The target is the Streptomyces killer toxin-like beta/gamma crystallin domain-containing protein.

Target sequence: MNRSLKRVLVTAAATGALTAALPLSTAMAINQTGCGDRTDLVKITYNNGSSSVCFANAGAVNVSYSGVIRVTSGNNRLRFVSNGQTYSMEKWASKRIIDGTPHTITRLRIL

Starting minibinder: QDDFQFTEVSVKRMLKYLFKDSELDEIRRSGDSSRIRSKAREMISEIKKENGISPSVEDDVVTDIFVGYAAHILAQQ

Modelled complex:
Amino acid sequence: MNRSLKRVLVTAAATGALTAALPLSTAMAINQTGCGDRTDLVKITYNNGSSSVCFANAGAVNVSYSGVIRVTSGNNRLRFVSNGQTYSMEKWASKRIIDGTPHTITRLRIL
Amino acid sequence: QDDFQFTEVSVKRMLKYLFKDSELDEIRRSGDSSRIRSKAREMISEIKKENGISPSVEDDVVTDIFVGYAAHILAQQ
């Protein structure tokens, strides 16, 4: 086996070992998605009920959703900040955000 | 109509009330929760009708969470 071929094999092995050393869970980052028919996602109902947005996977994100009236947690424990106050939710729960003032969610963390 | 949360125990009891074991096995195998949604909607509608209560948007929220949790539980079996 010549030196060029040996260098290619060592580089491939090193690349493969480095790839295998990466965390297998790195593909799981908090992301915004359409709600569709999904009921297991975090769902924010906003714009006084006329809009919704969903989130999946653990992580934290800065957001800006105004006129929030409800958050449902799906298969997620979460925290969110609304009008500067932090709220916590367990899985499979609904929280109504109706207290006589408009609410803006500025941060969401899926645990 | 306010804050609520389902528990695993309550969802399991409701599933046994709504379905025979053979029906739950069919739903589990198919991965299709449409029958769970139909039964839940029917039950809520009948209870409200018997009590003179009008349908509301909360019915869909309750149904969505129940169906989601039920599907999750069945997928774990």

Every structure and binding outcome here is a computed prediction, not a measurement.

The first mutant puts aspartate in place of the binder's Gln5, a loop residue that hydrogen-bonds to the backbone of target Lys91 and rests against Ala93. The modelled interaction gets weaker. Aspartate keeps the Ala93 contact but loses the bond, probably because it is shorter and has no amide hydrogen to donate.

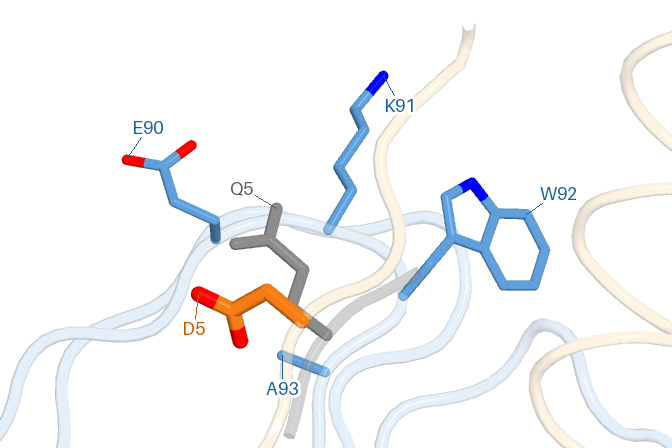
Aspartate (orange) in place of binder Gln5 (gray), with target residues Glu90 to Ala93 in blue. In every panel, a dashed line is a polar contact in that particular model; the text goes by what most predictions agree on, which may be fewer bonds.

Serine in place of Gln5 comes next, together with methionine in place of Tyr69, which lies against target Trp92 from the binder's fourth helix. The modelled interaction gets much weaker, and the binder can no longer be placed reliably. Either edit could be responsible.

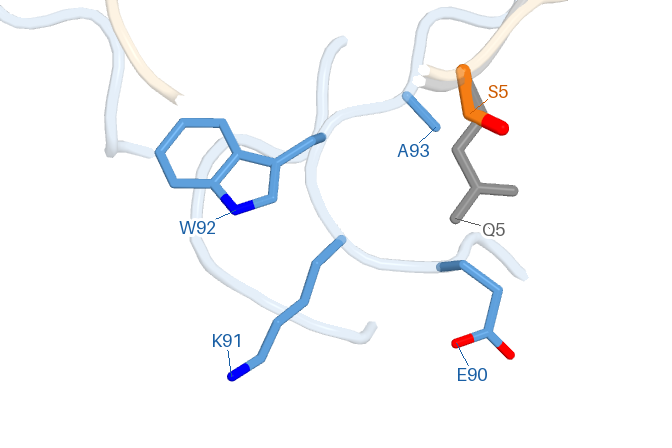
Serine in place of Gln5, with target residues Glu90 to Ala93.

The binder's Asp3 forms a salt bridge with target Lys95 and a hydrogen bond to the Arg96 backbone, while its Phe6 pairs backbone to backbone with target Trp92. With threonine in place of Asp3 and aspartate in place of Phe6, the modelled interaction weakens sharply. No dependable pose remains, perhaps because the loop is disturbed at two attachment points.

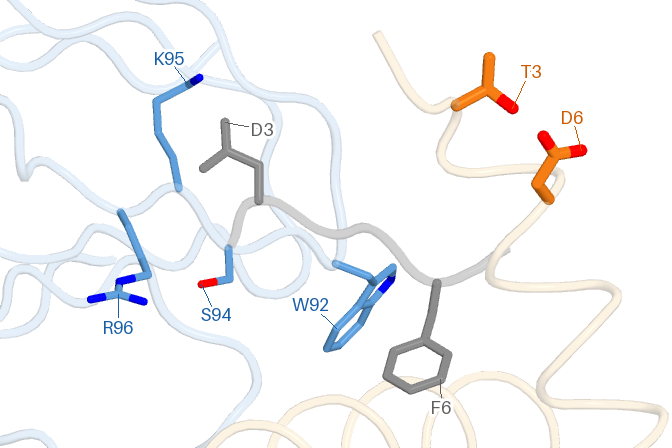
Threonine and aspartate in place of Asp3 and Phe6, overlaid on the earlier pose with target Trp92, Lys95 and Arg96.

On the fourth helix, Asp64 touches target Thr39 and His72 touches target Trp92. Serine in place of Asp64 and asparagine in place of His72 make the modelled interaction weaker. Asn72 still meets Trp92, but Ser64 only grazes Thr39. The binder shifts, losing its Gln5 hydrogen bond and its Ile65 contact with target Ser94, so the cost may be spread across the interface.

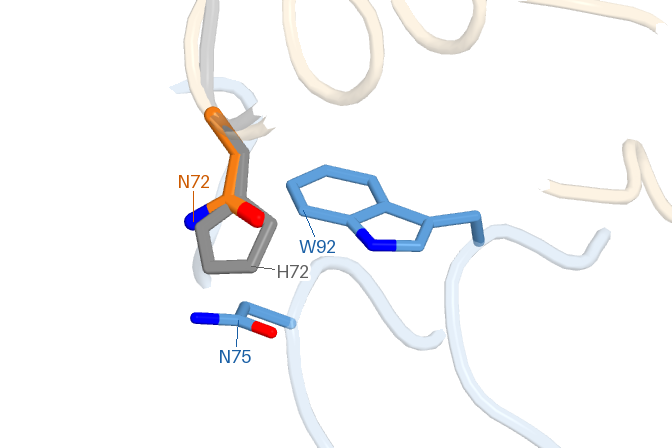
Asparagine in place of His72, with target Asn75 and Trp92 and the old binder overlaid on the new pose.

Phenylalanine in place of Tyr69 removes the hydroxyl from a ring that leans on target Trp92. The modelled interaction is about the same, and the edit is not kept. The contact survives a shift in pose, suggesting that the hydroxyl adds little.

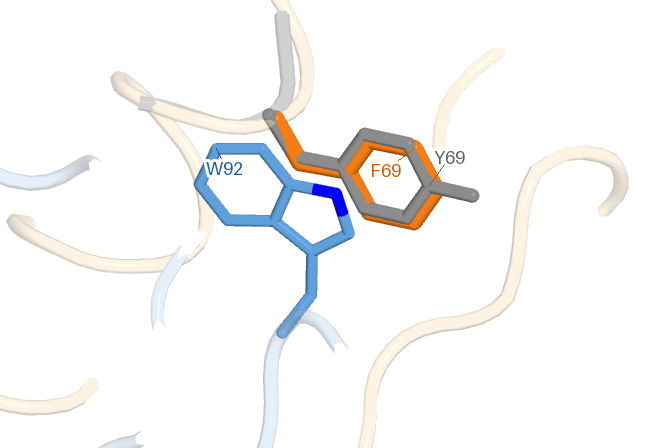
Phenylalanine in place of Tyr69, with target Trp92.

Back in the loop, proline goes in place of Asp3, the partner of target Lys95, and asparagine in place of Phe4, which touches target Ser94 and pairs with its backbone. The result is a far weaker modelled interaction with no trustworthy pose. Lost charge, a stiffer backbone and a missing ring could each contribute.

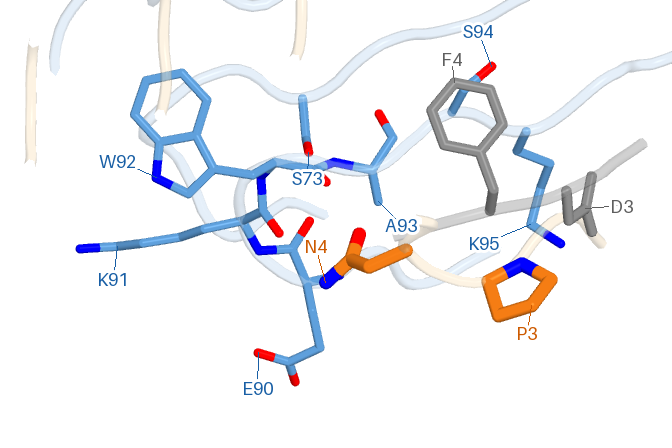
Proline and asparagine in place of Asp3 and Phe4, overlaid on the earlier pose with target Ser73 and Glu90 to Lys95.

In another binder loop, Glu58 makes salt bridges to target Arg70 and Arg96. Aspartate in place of Glu58 leaves the modelled interaction essentially unchanged, so glutamate stays. Both bridges persist, and the shorter acid apparently reaches well enough.

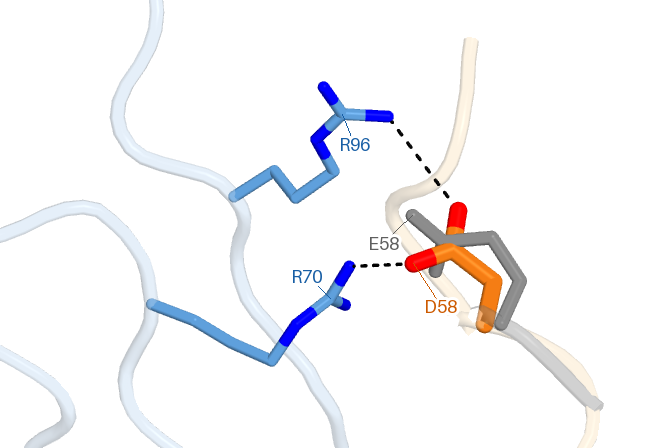
Aspartate in place of Glu58, with target Arg70 and Arg96.

Lysine in place of Asp3 reverses the charge facing target Lys95. The modelled interaction gets weaker. Lys3 merely brushes target Ser94, plausibly repelled by the nearby positive charges. As the pose shifts, binder Asp2 finds target Ile98 and the Arg96 backbone, and binder Tyr17 meets target Lys6, but these gains do not compensate.

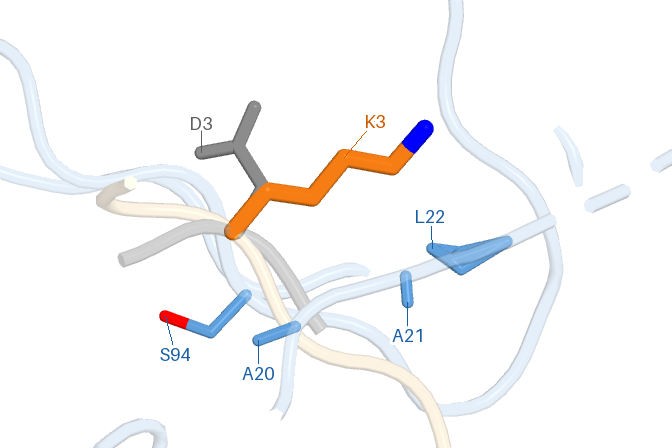
Lysine in place of Asp3, with target Ala20 to Leu22 and Ser94 and the old binder overlaid on the new pose.

The next mutant has leucine in place of Ile27, a second-helix residue with no lasting target contact, and threonine in place of Ile65, which sits against target Thr72, Trp92 and Ser94. The modelled interaction gets stronger, and this becomes the working design. In the shifted pose, the smaller, more polar Thr65 touches only Trp92, and binder Gln5 loses its hydrogen bond. These contacts do not explain the gain, and neither edit can be credited alone.

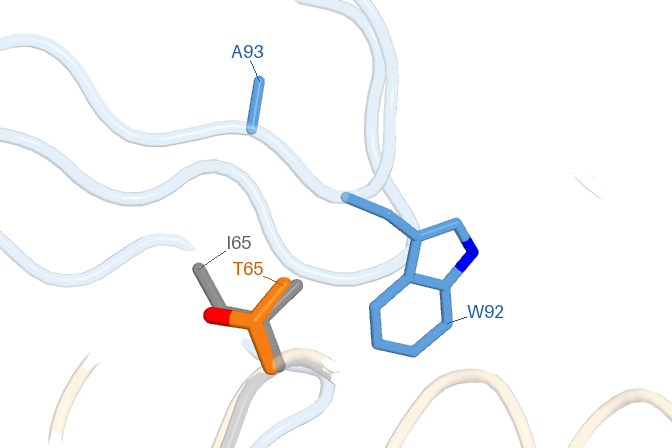
Threonine in place of Ile65, with target Trp92 and Ala93 and the old binder overlaid on the new pose.

Lysine in place of Phe6 and histidine in place of Glu58 alter the backbone partner of target Trp92 and the acid bridging target Arg70 and Arg96. The modelled interaction becomes much weaker, leaving the pose uncertain. Removing an acid and adding a base may suit this positively charged patch poorly, or the lost ring may matter more.

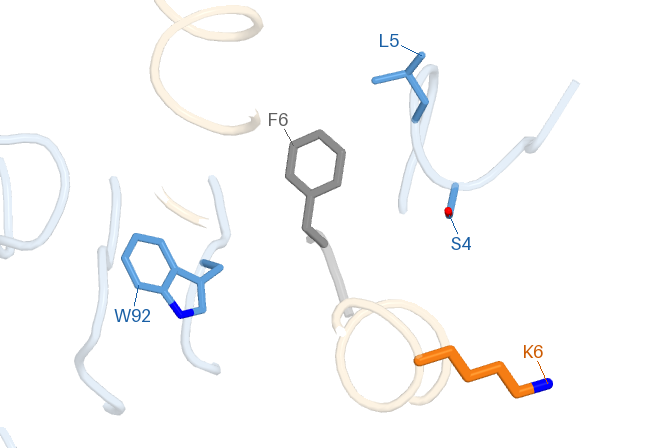
Lysine in place of Phe6, overlaid on the earlier pose with target Ser4, Leu5 and Trp92.

Methionine in place of Phe4 and tyrosine in place of Phe6 change the residues whose backbones pair with target Ser94 and Trp92. A large weakening of the modelled interaction follows, and no convincing pose emerges. Both replacements are bulky, which hints that size alone is not enough in at least one position.

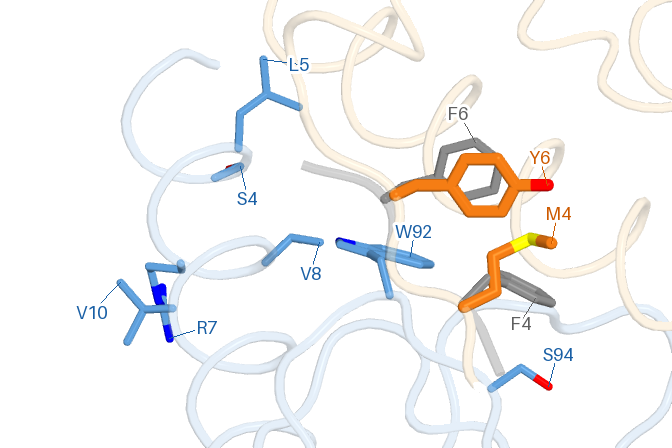
Methionine and tyrosine in place of Phe4 and Phe6, with target residues including Leu5, Val8, Trp92 and Ser94.

Arginine in place of Tyr69 sets a flexible, charged side chain where a ring meets target Trp92. The modelled interaction grows stronger, and the edit joins the working design. Arg69 also lies against Trp92, and binder Gln5 regains its bond to target Lys91. Giving up the rigid ring may let the helix and loop settle better together.

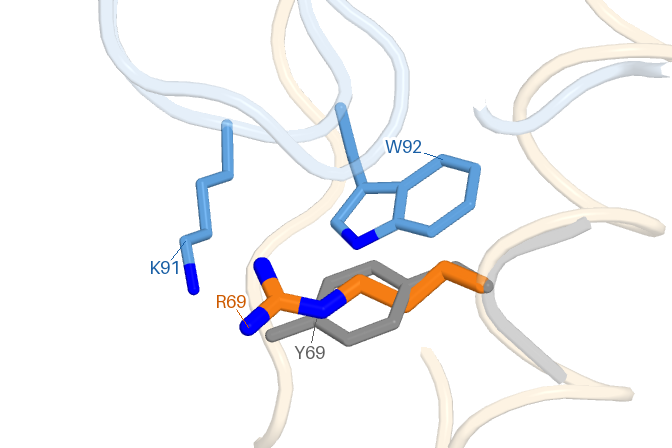
Arginine in place of Tyr69, with target Lys91 and Trp92.

Tyrosine in place of Phe4, beside target Ser94, is paired with alanine in place of Gln5, beside target Lys91 and Ala93. The modelled interaction gets far weaker, with no reliable placement. Alanine cannot make glutamine's side-chain hydrogen bond, though the added hydroxyl could also be at fault.

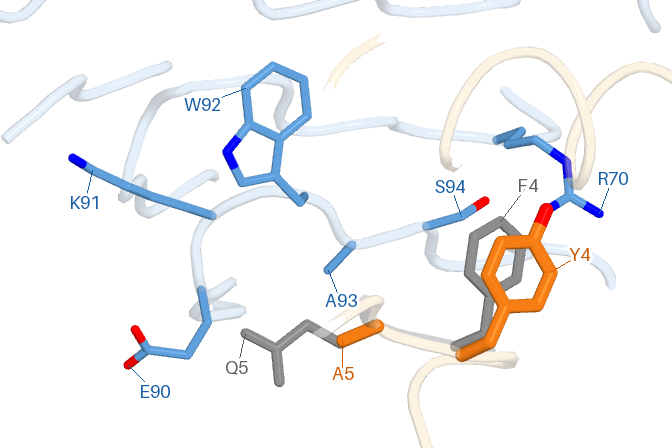
Tyrosine and alanine in place of Phe4 and Gln5, with target Arg70 and Glu90 to Ser94.

Serine in place of Gln5 now appears alone, at the position bonded to target Lys91. This weakens the modelled interaction. The pose moves and Ser5 keeps only the contact with target Ala93. Like aspartate, it is probably too short to make the bond.

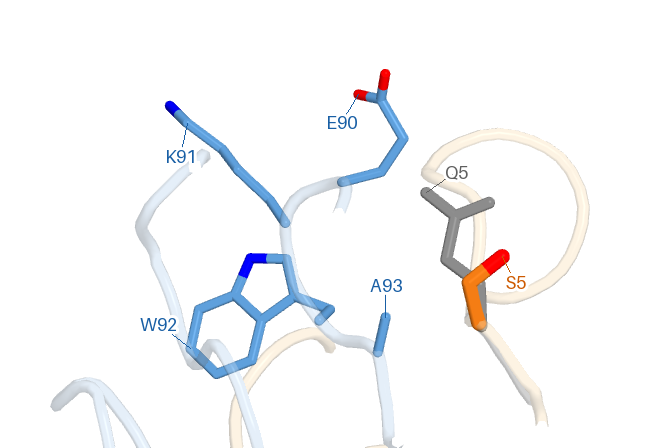
Serine in place of Gln5, with target residues Glu90 to Ala93.

Val61, on the binder's fourth helix, nestles against target Arg70. With tyrosine in place of Val61, the modelled interaction is much weaker. Tyr61 still touches Arg70 but the binder shifts, suggesting there is too little room for a large ring.

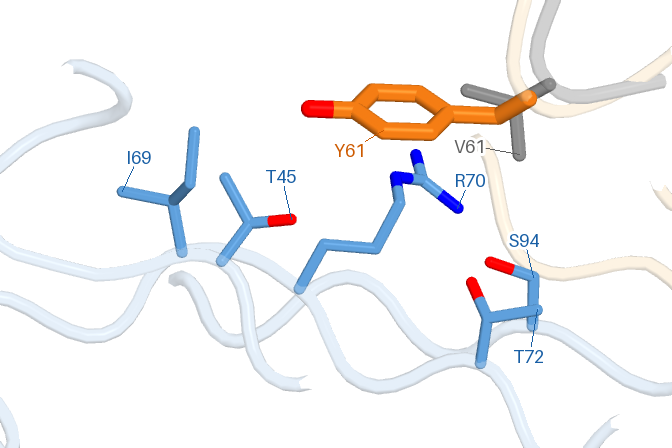
Tyrosine in place of Val61, with target residues including Arg70, Thr72 and Ser94.

Aspartate in place of Pro55, in a loop, and serine in place of Gln76, near the end of the fourth helix, change residues with no persistent target contact. The modelled interaction gets much stronger, and both edits enter the working design. Neither new residue makes steady contact, and binder Glu58 loses its bridge to target Arg96, so the contacts offer no explanation. An indirect effect on the binder's shape or charge is possible.

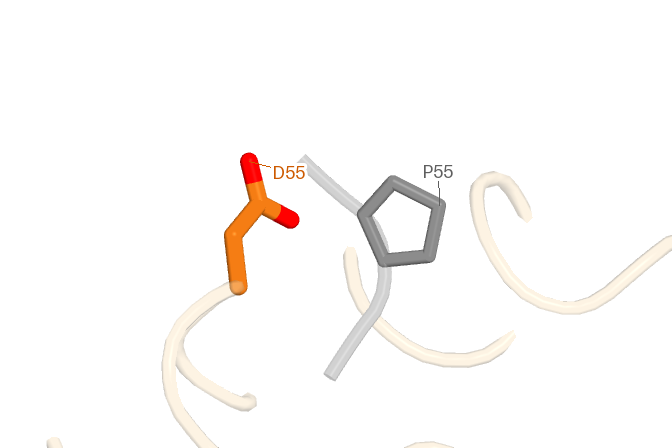
Aspartate in place of Pro55, with the old binder overlaid on the new pose and no target residue near enough to draw.

Serine in place of Phe6 is a lone edit to the backbone partner of target Trp92. The modelled interaction weakens greatly, and the pose becomes unreliable. Serine could make the same backbone bond in principle, so the phenyl ring may help hold the loop in position.

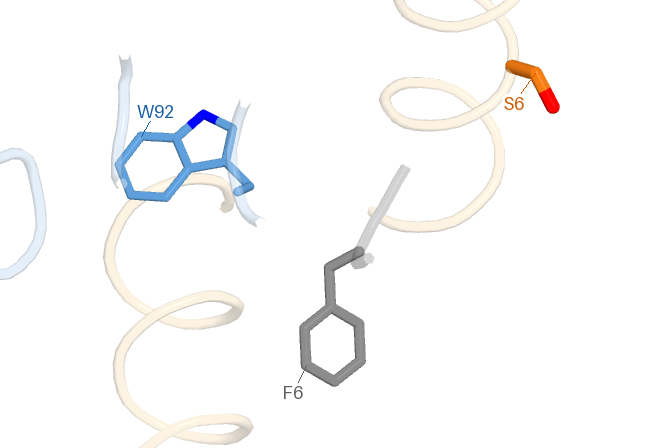
Serine in place of Phe6, overlaid on the earlier pose with target Trp92.

Another mutant combines lysine in place of Gln5, the partner of target Lys91, with histidine in place of Arg69, the neighbor of target Trp92. Its modelled interaction is far weaker. His69 stays against Trp92, while Lys5 touches target Glu90 and Ala93 without the hydrogen bond. That loss echoes earlier Gln5 edits, but histidine may share the blame.

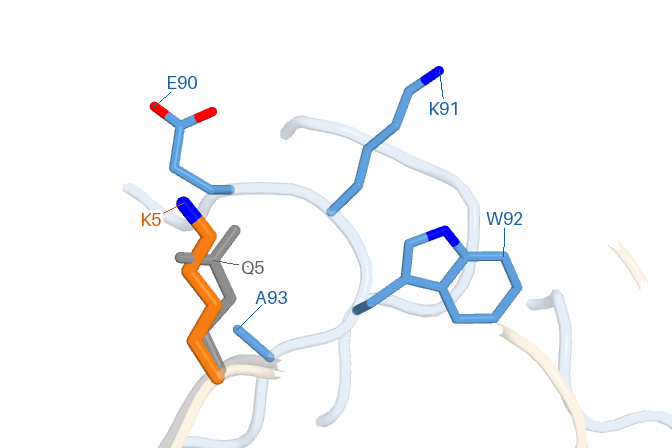
Lysine in place of Gln5, with target residues Glu90 to Ala93.

Alanine in place of Arg69 trims the side chain on target Trp92 to a methyl group. The modelled interaction holds about steady, and the working design keeps arginine. Ala69 still touches Trp92, and binder Gln5 adds a contact with target Glu90. Arginine's earlier benefit may therefore owe more to removing tyrosine than to adding charge.

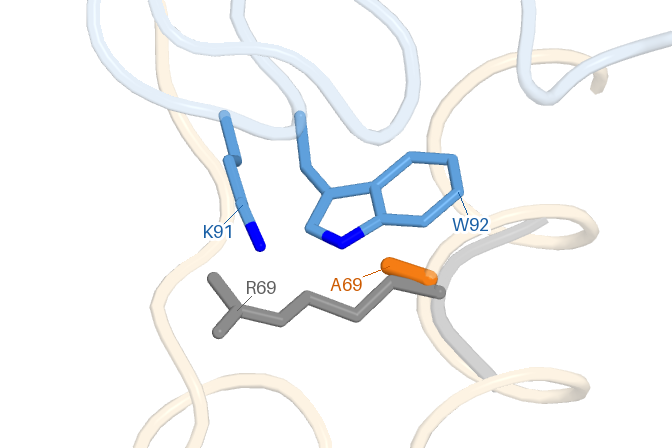
Alanine in place of Arg69, with target Lys91 and Trp92.

The best design overall carries leucine in place of Ile27, aspartate in place of Pro55, threonine in place of Ile65, arginine in place of Tyr69 and serine in place of Gln76. Its modelled interaction is much stronger than the starting design's, and its interface is predicted with confidence.

Final sequence: QDDFQFTEVSVKRMLKYLFKDSELDELRRSGDSSRIRSKAREMISEIKKENGISDSVEDDVVTDTFVGRAAHILASQ

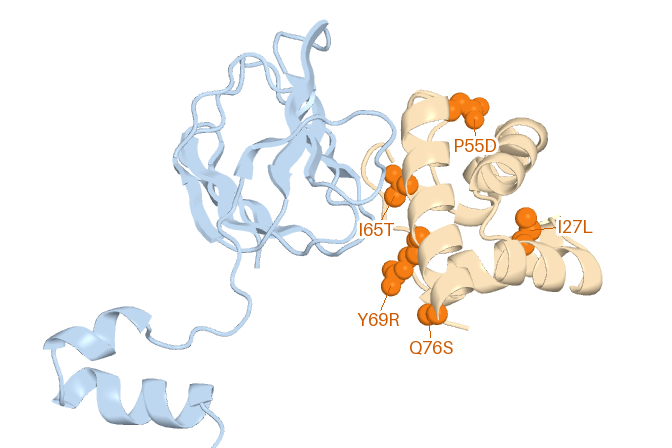
The final complex, with the target pale blue, the binder pale orange and the changed side chains as orange spheres.

The predictions favor a binder whose opening loop runs along target residues Lys91 to Arg96. On the binder, that means acids at positions 2 and 3 to meet target Arg96 and Lys95, phenylalanines at 4 and 6 where the backbones pair, and glutamine at 5 to reach the target's Lys91 backbone. The case for Phe6 is firmer than for Phe4, which is never edited alone.

Along the binder's fourth helix, they favor a compact Val61 against target Arg70, Asp64 against target Thr39, and Thr65, Arg69 and His72 around target Trp92, although positions 64, 65 and 72 change only in paired edits. Position 69 takes alanine about as well as arginine, and position 58 accepts either acid in the starting design. The changes to avoid are a positive charge at 3, shorter side chains at 5, loss of the ring at 6 and a bulky ring at 61. Positions outside the interface deserve attention too, since the largest predicted gain comes from a pair of edits with no steady target contact.